The target was a helix-turn-helix domain-containing protein from Brevundimonas sp., possibly a single domain of the full protein. Its binding site consisted of helical surfaces and adjoining loops, which a 76-residue minibinder met with two helices.

Target sequence: MHFRPAANDVLVAEDLAFVQWFGVSAGRARVLSMLWRAQGEIVSASCFGLSRRSVYVYVSELRMALDPGAIHTRSKSGYALTQSGLDECRAALGAMHRWWSSEAAESRSLAA

Starting binder: SRRDELFSELFDQFVRRLERQARRAPRDPRVLQDVLDIFRLLRAFLVQEGAPEELIADAGEYVRKYEEALRRAEAA

A model of the two together, with the target as the first chain:
């Protein structure tokens, strides 16, 4: 898998990687993907397409899945990944990428 | 091929995990919805990445299975 796909393609792969690595639901993975794409910047609770209460619950569950310090609550209803959260997400995505990079090497050999 | 083996490994890991999750709460609509959503995501990934048609079809069977299970749980 290449990490420069169309936005929808990227979200599918990121969501699945987070589901696999962290053992979370697809909805929680979607929230995590949006936080990941913000790269530590604040994401307003209204950006997730969920009720404020649902975002609160999902973030609580993501903290349990990653760690308590992975996501900071920022003023009012915004959230941001901490450096710890970014490192964990990077590890999950790196694991998925390494899986598909071994296939890319095989494809290059077959194409010869 | 190695790519087909990776697809099969990924698929098998998800099936084992999701079926175990569903067995723990077989009539809970929330759990069944979570399982269904992940099978849909998995199928979408397999389609997007060009997995073997047999694996895509197998993923589709799990989607249909859990759509029916959810329908039954919501009717109860």
């Amino acid at each position: 898998m290449h990490f420069r796909p169309a936005a929808n393609d990227v979200l599918v792969a990121e969501d699945l990687a987070f589901v696999q690595w962290f053992g979370v639901s697809a909805g929680r993975a979607r929230v995590l993907s949006m936080l990941w794409r913000a790269q530590g910047e604040i994401v307003s609770a209204s950006c997730f397409g969920l009720s404020r209460r649902s975002v609160y619950v999902y973030v609580s569950e993501l903290r349990m899945a990653l760690d308590p310090g992975a996501i900071h609550t920022r003023s009012k209803s915004g959230y941001a990944l901490t450096q710890s959260g970014l490192d964990e997400c990077r590890a999950a995505l790196g694991a998925m990428h390494r899986w598909w990079s071994s296939e890319a090497a095989e494809s290059r050999s077959l194409a010869a | 091929s190695r790519r087909d083996e990776l697809f099969s490994e990924l698929f098998d890991q998800f099936v084992r995990r999701l079926e175990r999750q569903a067995r723990r709460a077989p009539r809970d609509p929330r759990v069944l919805q979570d399982v269904l959503d992940i099978f849909r995501l998995l199928r979408a990934f397999l389609v997007q990445e060009g997995a073997p048609e047999e694996l895509i079809a197998d993923a589709g069977e799990y989607v249909r299975k859990y759509e029916e299970a959810l329908r039954r749980a919501e009717a109860a």

All structures were computed, and every statement about binding is a prediction from a modelled interface, not a measurement. Each design was made from, and compared with, the best so far, called the parent.

The first design carried Gln13Ser, on the binder's first helix, and computed binding was essentially unchanged. Gln13 had hydrogen-bonded to target Gln20, whereas the shorter serine made no steady contact, and binder Leu10 and Gln48 also lost contacts. The bond appeared dispensable, but with nothing gained the parent was retained.

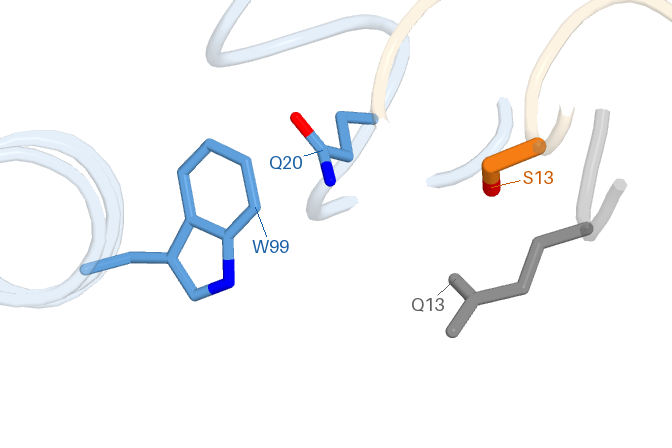
Gln13Ser near target Gln20 and Trp99, with the old side chain gray, the new one orange and target residues blue. Throughout, dashed lines are the polar contacts of just the one model drawn; the text counts only contacts that most of the models share.

Leu41Arg, on the second helix, was predicted to weaken binding greatly. Leucine had rested against target Val12, Asp15 and Leu16; with arginine, the binder could not be placed reliably. Although Asp15 offered an opposite charge, a long, charged side chain probably suited this largely nonpolar patch poorly.

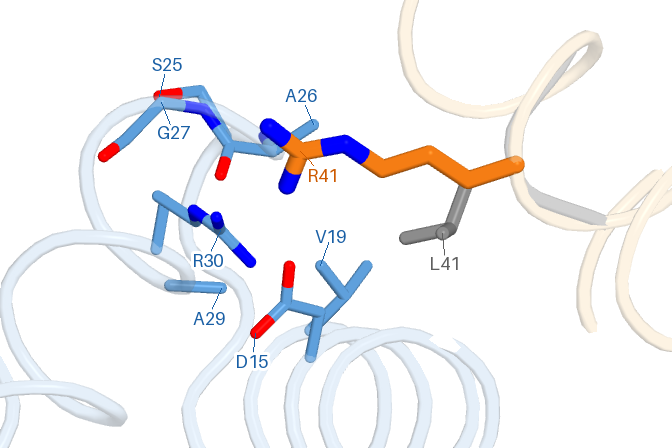
Leu41Arg overlaid on the parent's pose, near target Asp15, Val19 and Ala26.

With Arg2Lys, Leu6Gln and Phe14Leu together on the first helix, the modelled interface improved. Gln6 preserved leucine's packing against target Trp99 and Trp100 and added hydrogen bonds to their backbone, which a hydrocarbon side chain cannot make. Lys2 lost arginine's contact with target Glu106, and Leu14 only grazed target Leu16, Val19 and Gln20, where phenylalanine had packed. Binder Ile38 also gained contact with target Ala26. The new hydrogen bonds offered a plausible explanation, although no mutation was tested alone. This design became the parent.

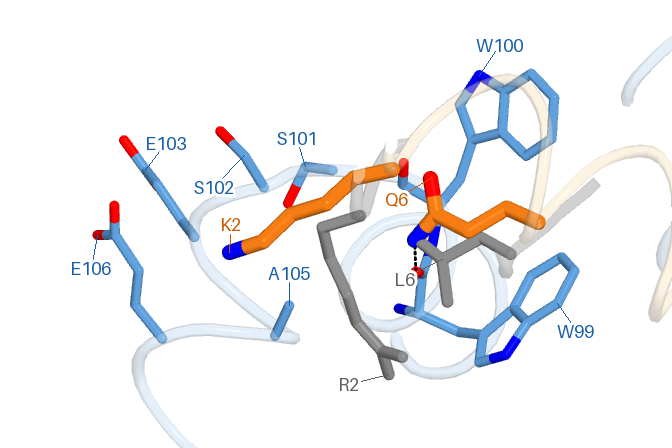
Leu6Gln and Arg2Lys beside target Trp99, Trp100 and Glu106.

Computed binding fell steeply with Phe45Glu. This second-helix phenylalanine had covered target Val12, Ala13, Leu16 and Trp100, and the mutant had no dependable pose. Glutamate presumably sacrificed that broad hydrophobic contact while bringing a charge into nonpolar surroundings.

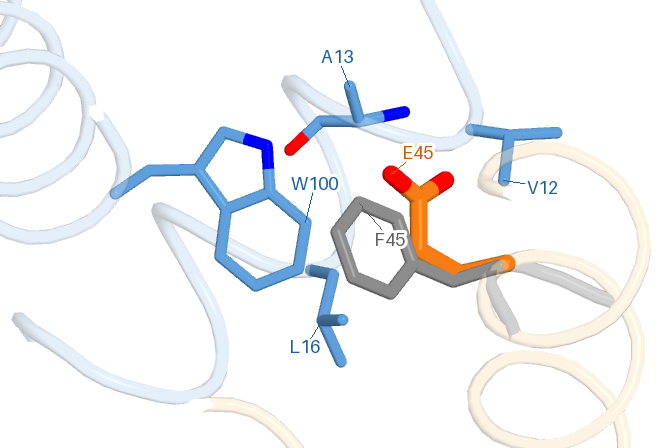
Phe45Glu overlaid on the parent's pose, near target Val12, Ala13, Leu16 and Trp100.

Asp34Tyr, also on the second helix, was predicted to be severely damaging. In the parent, Asp34 lay against target Ser25 and formed a salt bridge with target Arg28. A neutral ring could not supply that charge pairing, which may explain why the binder's placement became uncertain.

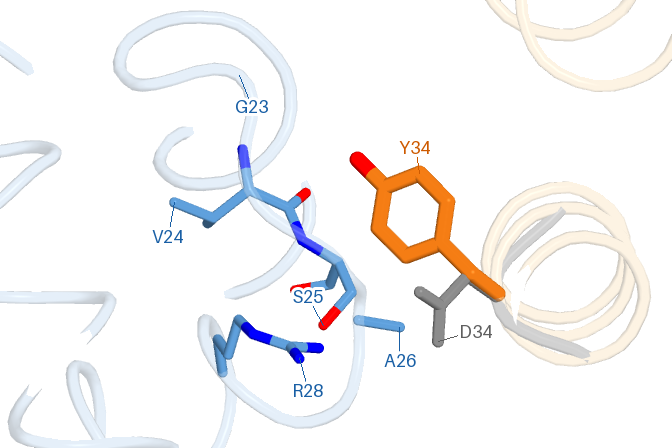
Asp34Tyr overlaid on the parent's pose, near target Ser25 and Arg28.

With Leu14Tyr, the modelled interface deteriorated sharply. Leucine had only brushed target Leu16, Val19 and Gln20, yet tyrosine left no convincing pose. Light contact evidently did not guarantee that a larger, hydroxyl-bearing ring would be accommodated.

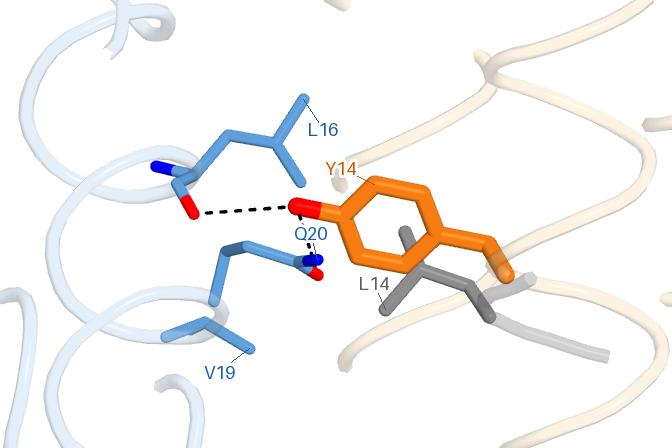
Leu14Tyr beside target Leu16, Val19 and Gln20.

The combination of Leu10Ala, Asp37Glu and Ala44Pro was predicted to weaken binding drastically, and its pose was unresolved. Leu10 had packed against target Gln20, while Asp37 and Ala44 had lightly met target Ala26 and Val12, respectively. Alanine shortened a contacting side chain and proline may have disrupted the second helix, but the effects could not be separated.

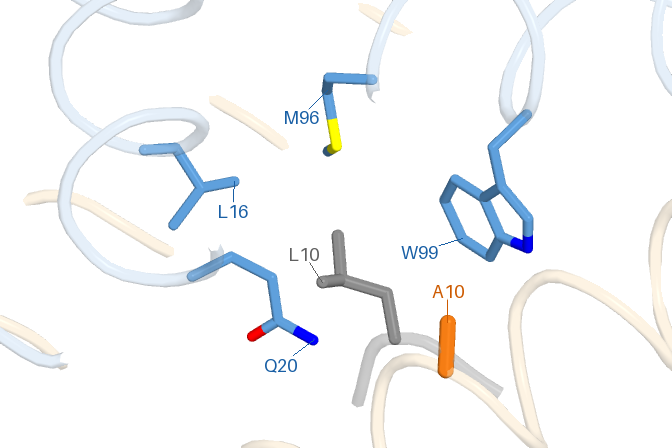
Leu10Ala overlaid on the parent's pose, near target Leu16, Gln20 and Trp99.

Leu14Met lowered computed binding. Methionine skimmed the same three target residues as leucine, Leu16, Val19 and Gln20, so the contacts did not explain the decline.

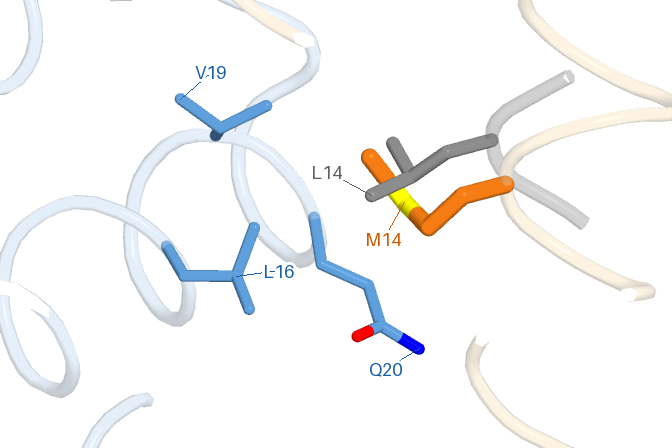
Leu14Met beside target Leu16, Val19 and Gln20.

When Leu10Val, Leu14Tyr and Leu41Ile were combined, computed binding went far down. No trustworthy pose showed what became of the leucines' contacts around target Val12, Leu16 and Gln20. Valine and isoleucine branch close to the backbone and fit helices less readily than leucine, but Leu14Tyr had been highly unfavorable alone and could have accounted for the result.

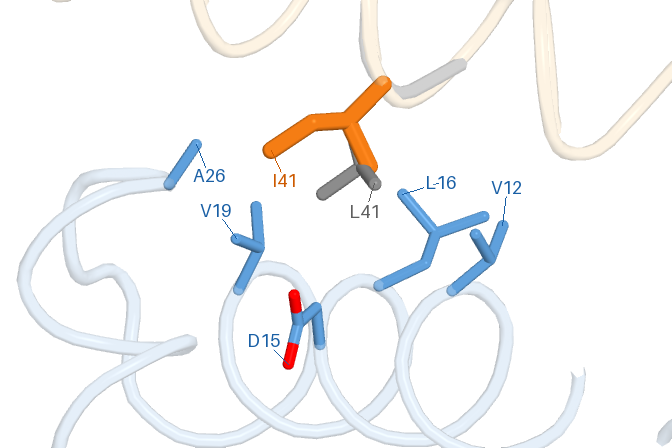
Leu41Ile overlaid on the parent's pose, near target Val12, Asp15 and Leu16.

The next design carried Gln6Leu, Glu9Gln and Gln13Glu, and its modelled interface deteriorated. Leu6 still packed against target Trp99 but lost the Trp100 contact and the backbone hydrogen bonds. Gln9 gave up a marginal contact with Trp99, Glu13 kept the bond to target Gln20, and binder Ile38 left target Ala26. The result was consistent with a useful role for Gln6, without isolating it.

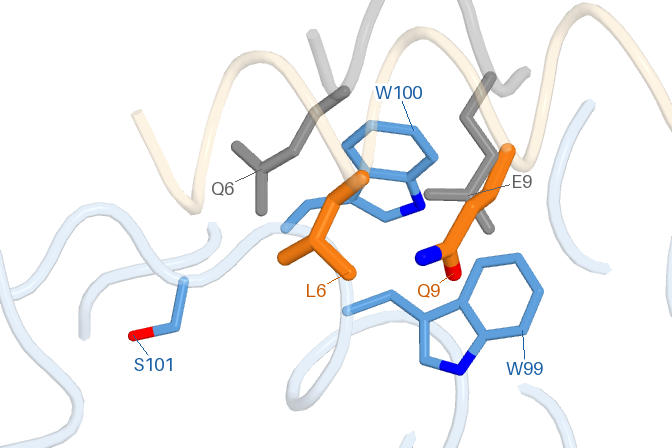
Gln6Leu and Glu9Gln near target Trp99, Trp100 and Ser101.

Together, Glu9Phe, Arg17Lys and Asp34Leu were predicted to be highly damaging, and no reliable complex emerged. Arg17, on the first helix, had hydrogen-bonded to the backbone of target Val19 and Val24 and packed against Gly23. Lysine retains the charge but lacks the broad guanidinium group suited to bridging backbone oxygens. However, the design also removed the salt-bridging Asp34 and put a ring where Glu9 had grazed target Trp99, leaving the cause open.

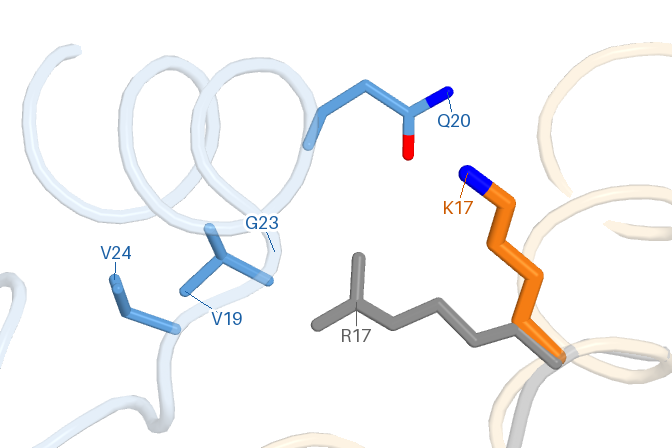
Arg17Lys overlaid on the parent's pose, near target Val19, Gly23 and Val24.

Gln6Met, Arg17Asn and Ile38Trp brought a large drop in computed binding, with the binder's position left in doubt. Methionine could not reproduce the hydrogen bonds of Gln6, and asparagine lacked the reach of Arg17. Tryptophan may also have crowded target Val19, Ser25 and Ala26, where the second helix's Ile38 had sat. Any of these might have contributed.

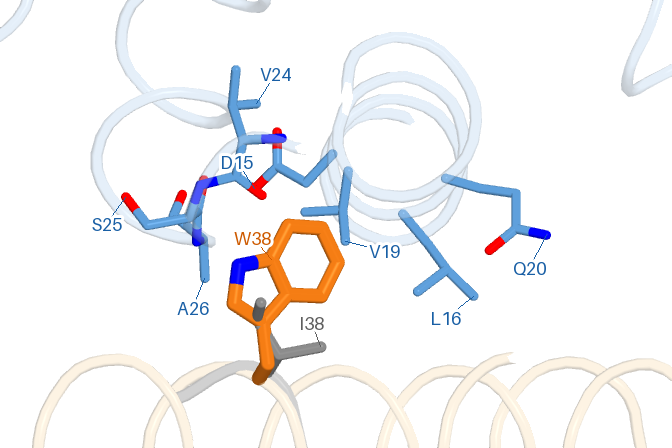
Ile38Trp overlaid on the parent's pose, near target Val19, Ser25 and Ala26.

The modelled interface deteriorated markedly with Phe7Met, Ile38Val and Ala44Asn. Met7 still met target Trp100, and Asn44, like alanine, just reached target Val12. Val38 kept target Val19 but lost Ser25 and Ala26. Thinner packing there, or the loss of an aromatic partner for Trp100, could have been responsible.

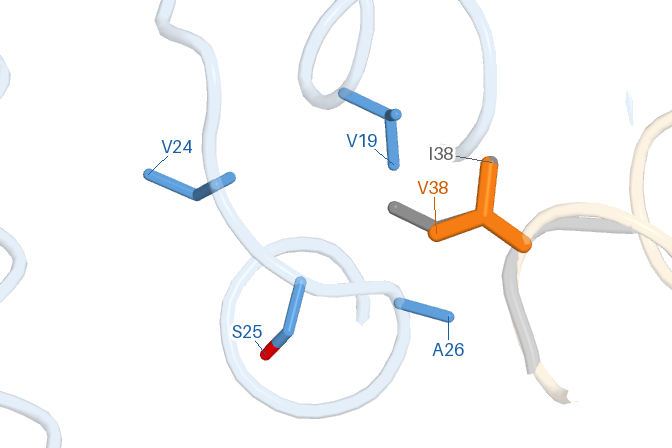
Ile38Val beside target Val19, Ser25 and Ala26.

Asp34Gly was predicted to weaken binding substantially. Glycine, having no side chain, lost both the contact with target Ser25 and the salt bridge to Arg28, and may also have loosened the helix. Since large and small replacements had fared similarly, bulk alone seemed an insufficient explanation.

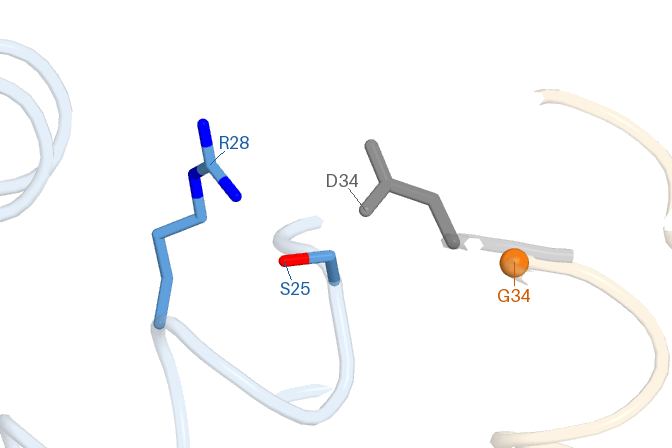
Asp34Gly beside target Ser25 and Arg28.

With Gln6Leu, Gln13Glu and Leu14Phe, computed binding went down sharply. Position 6 again lost its backbone hydrogen bonds and its contact with target Trp100, while Glu13 remained bonded to target Gln20. Phe14 packed more fully against target Leu16, Val19 and Gln20, and binder Lys2 gained target Glu106. These added contacts did not rescue the design, and the size of the decline was not readily explained.

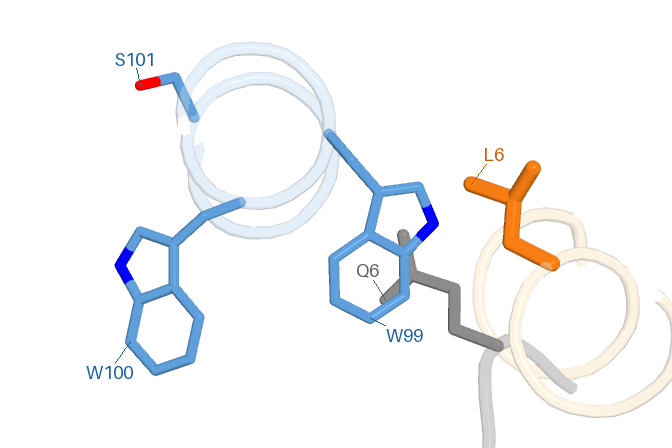
Gln6Leu beside target Trp99, Trp100 and Ser101.

Asp34Leu, now alone, was predicted to be very damaging and gave no credible pose. Leucine resembles aspartate in shape and favors helices, but cannot pair with target Arg28. Taken with tyrosine and glycine, it suggested that the carboxylate was what mattered beside target Ser25 and Arg28.

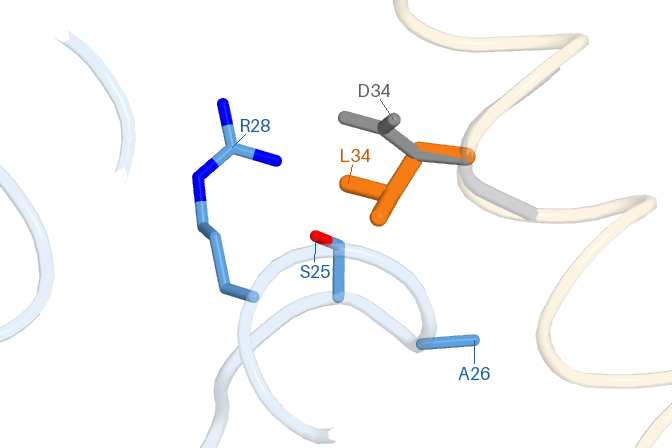
Asp34Leu overlaid on the parent's pose, near target Ser25, Ala26 and Arg28.

Leu10Gln, on the first helix, was predicted to strengthen binding. Leucine had packed against target Gln20, whereas glutamine lay against Trp99 and Trp100. Binder Phe45 gained target Met96, while Arg3, Gln13 and Ile38 lost contacts with target Trp100, Gln20 and Ala26, respectively. No hydrogen bond appeared at position 10, so the gain may have reflected better seating against the tryptophans. This design became the parent.

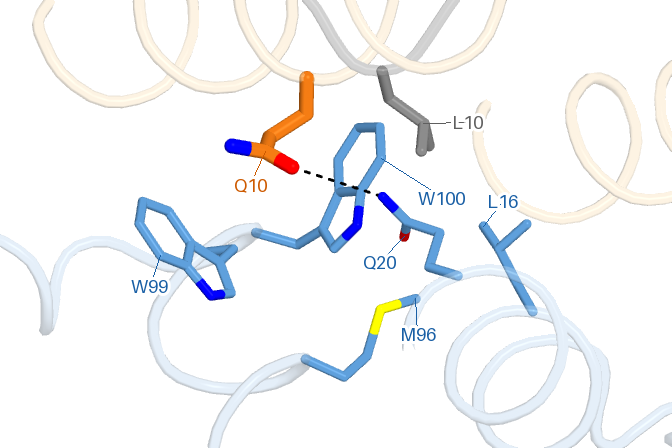
Leu10Gln near target Gln20, Met96, Trp99 and Trp100.

Phe11Tyr, Leu41Tyr and Gln48Asn together made the modelled interface deteriorate severely, leaving its geometry uncertain. Phe11 had made only slight contact with target Trp100, as had Gln48 with target Val12 and Ala13. Replacing the well-packed Leu41 with a bulky, partly polar ring was a likely cause, echoing the arginine result, though it was not isolated.

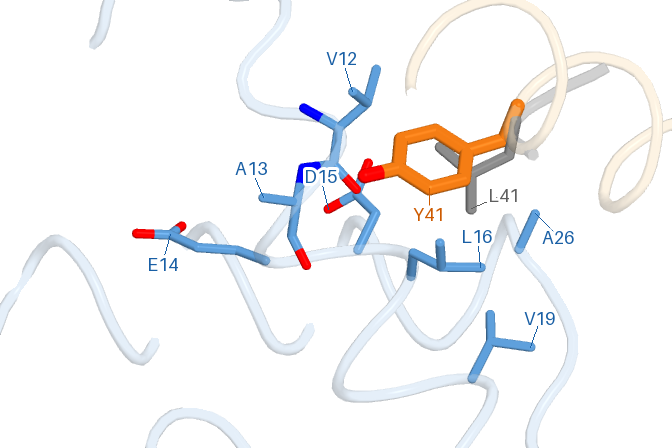
Leu41Tyr overlaid on the parent's pose, near target Val12, Asp15 and Leu16.

The best design overall therefore carried Arg2Lys, Leu6Gln, Leu10Gln and Phe14Leu. Its interface was modelled with confidence, and its predicted binding was far better than that of the starting binder.

Final binder: SKRDEQFSEQFDQLVRRLERQARRAPRDPRVLQDVLDIFRLLRAFLVQEGAPEELIADAGEYVRKYEEALRRAEAA

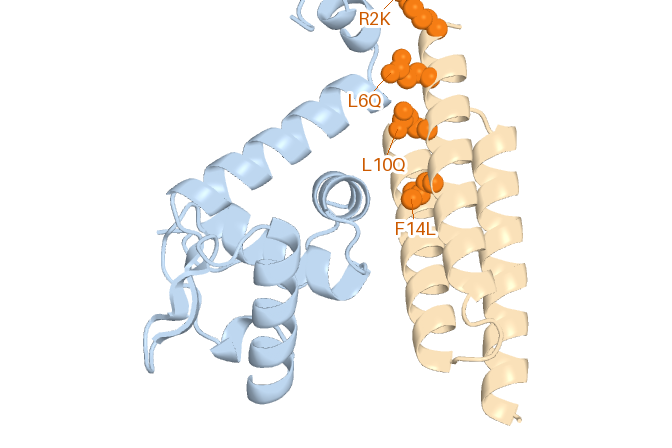
The final complex, with the target pale blue, the binder pale orange and side chains that differ from the start as orange spheres.

On the binder's first helix, the predictions favored glutamines at 6 and 10, with Phe7, against target Trp99 and Trp100. In the final model, Gln6 hydrogen-bonded to the backbone of target Arg98 and Trp99, and Arg17 to that of Val19 and Gln20, although neither residue was mutated alone. Position 14 preferred leucine to methionine or tyrosine, while position 13 tolerated serine.

On the second helix, the predictions favored a hydrophobic face: Ile38 against target Val19, Leu41 and Phe45 over Val12 and Leu16, and Leu42 beside Trp100. They also favored aspartate at 34 next to target Ser25, though its salt bridge to Arg28 was not evident in the final model. The clearest changes to avoid were a charge at 41 or 45, tyrosine at 14, and an uncharged replacement for Asp34.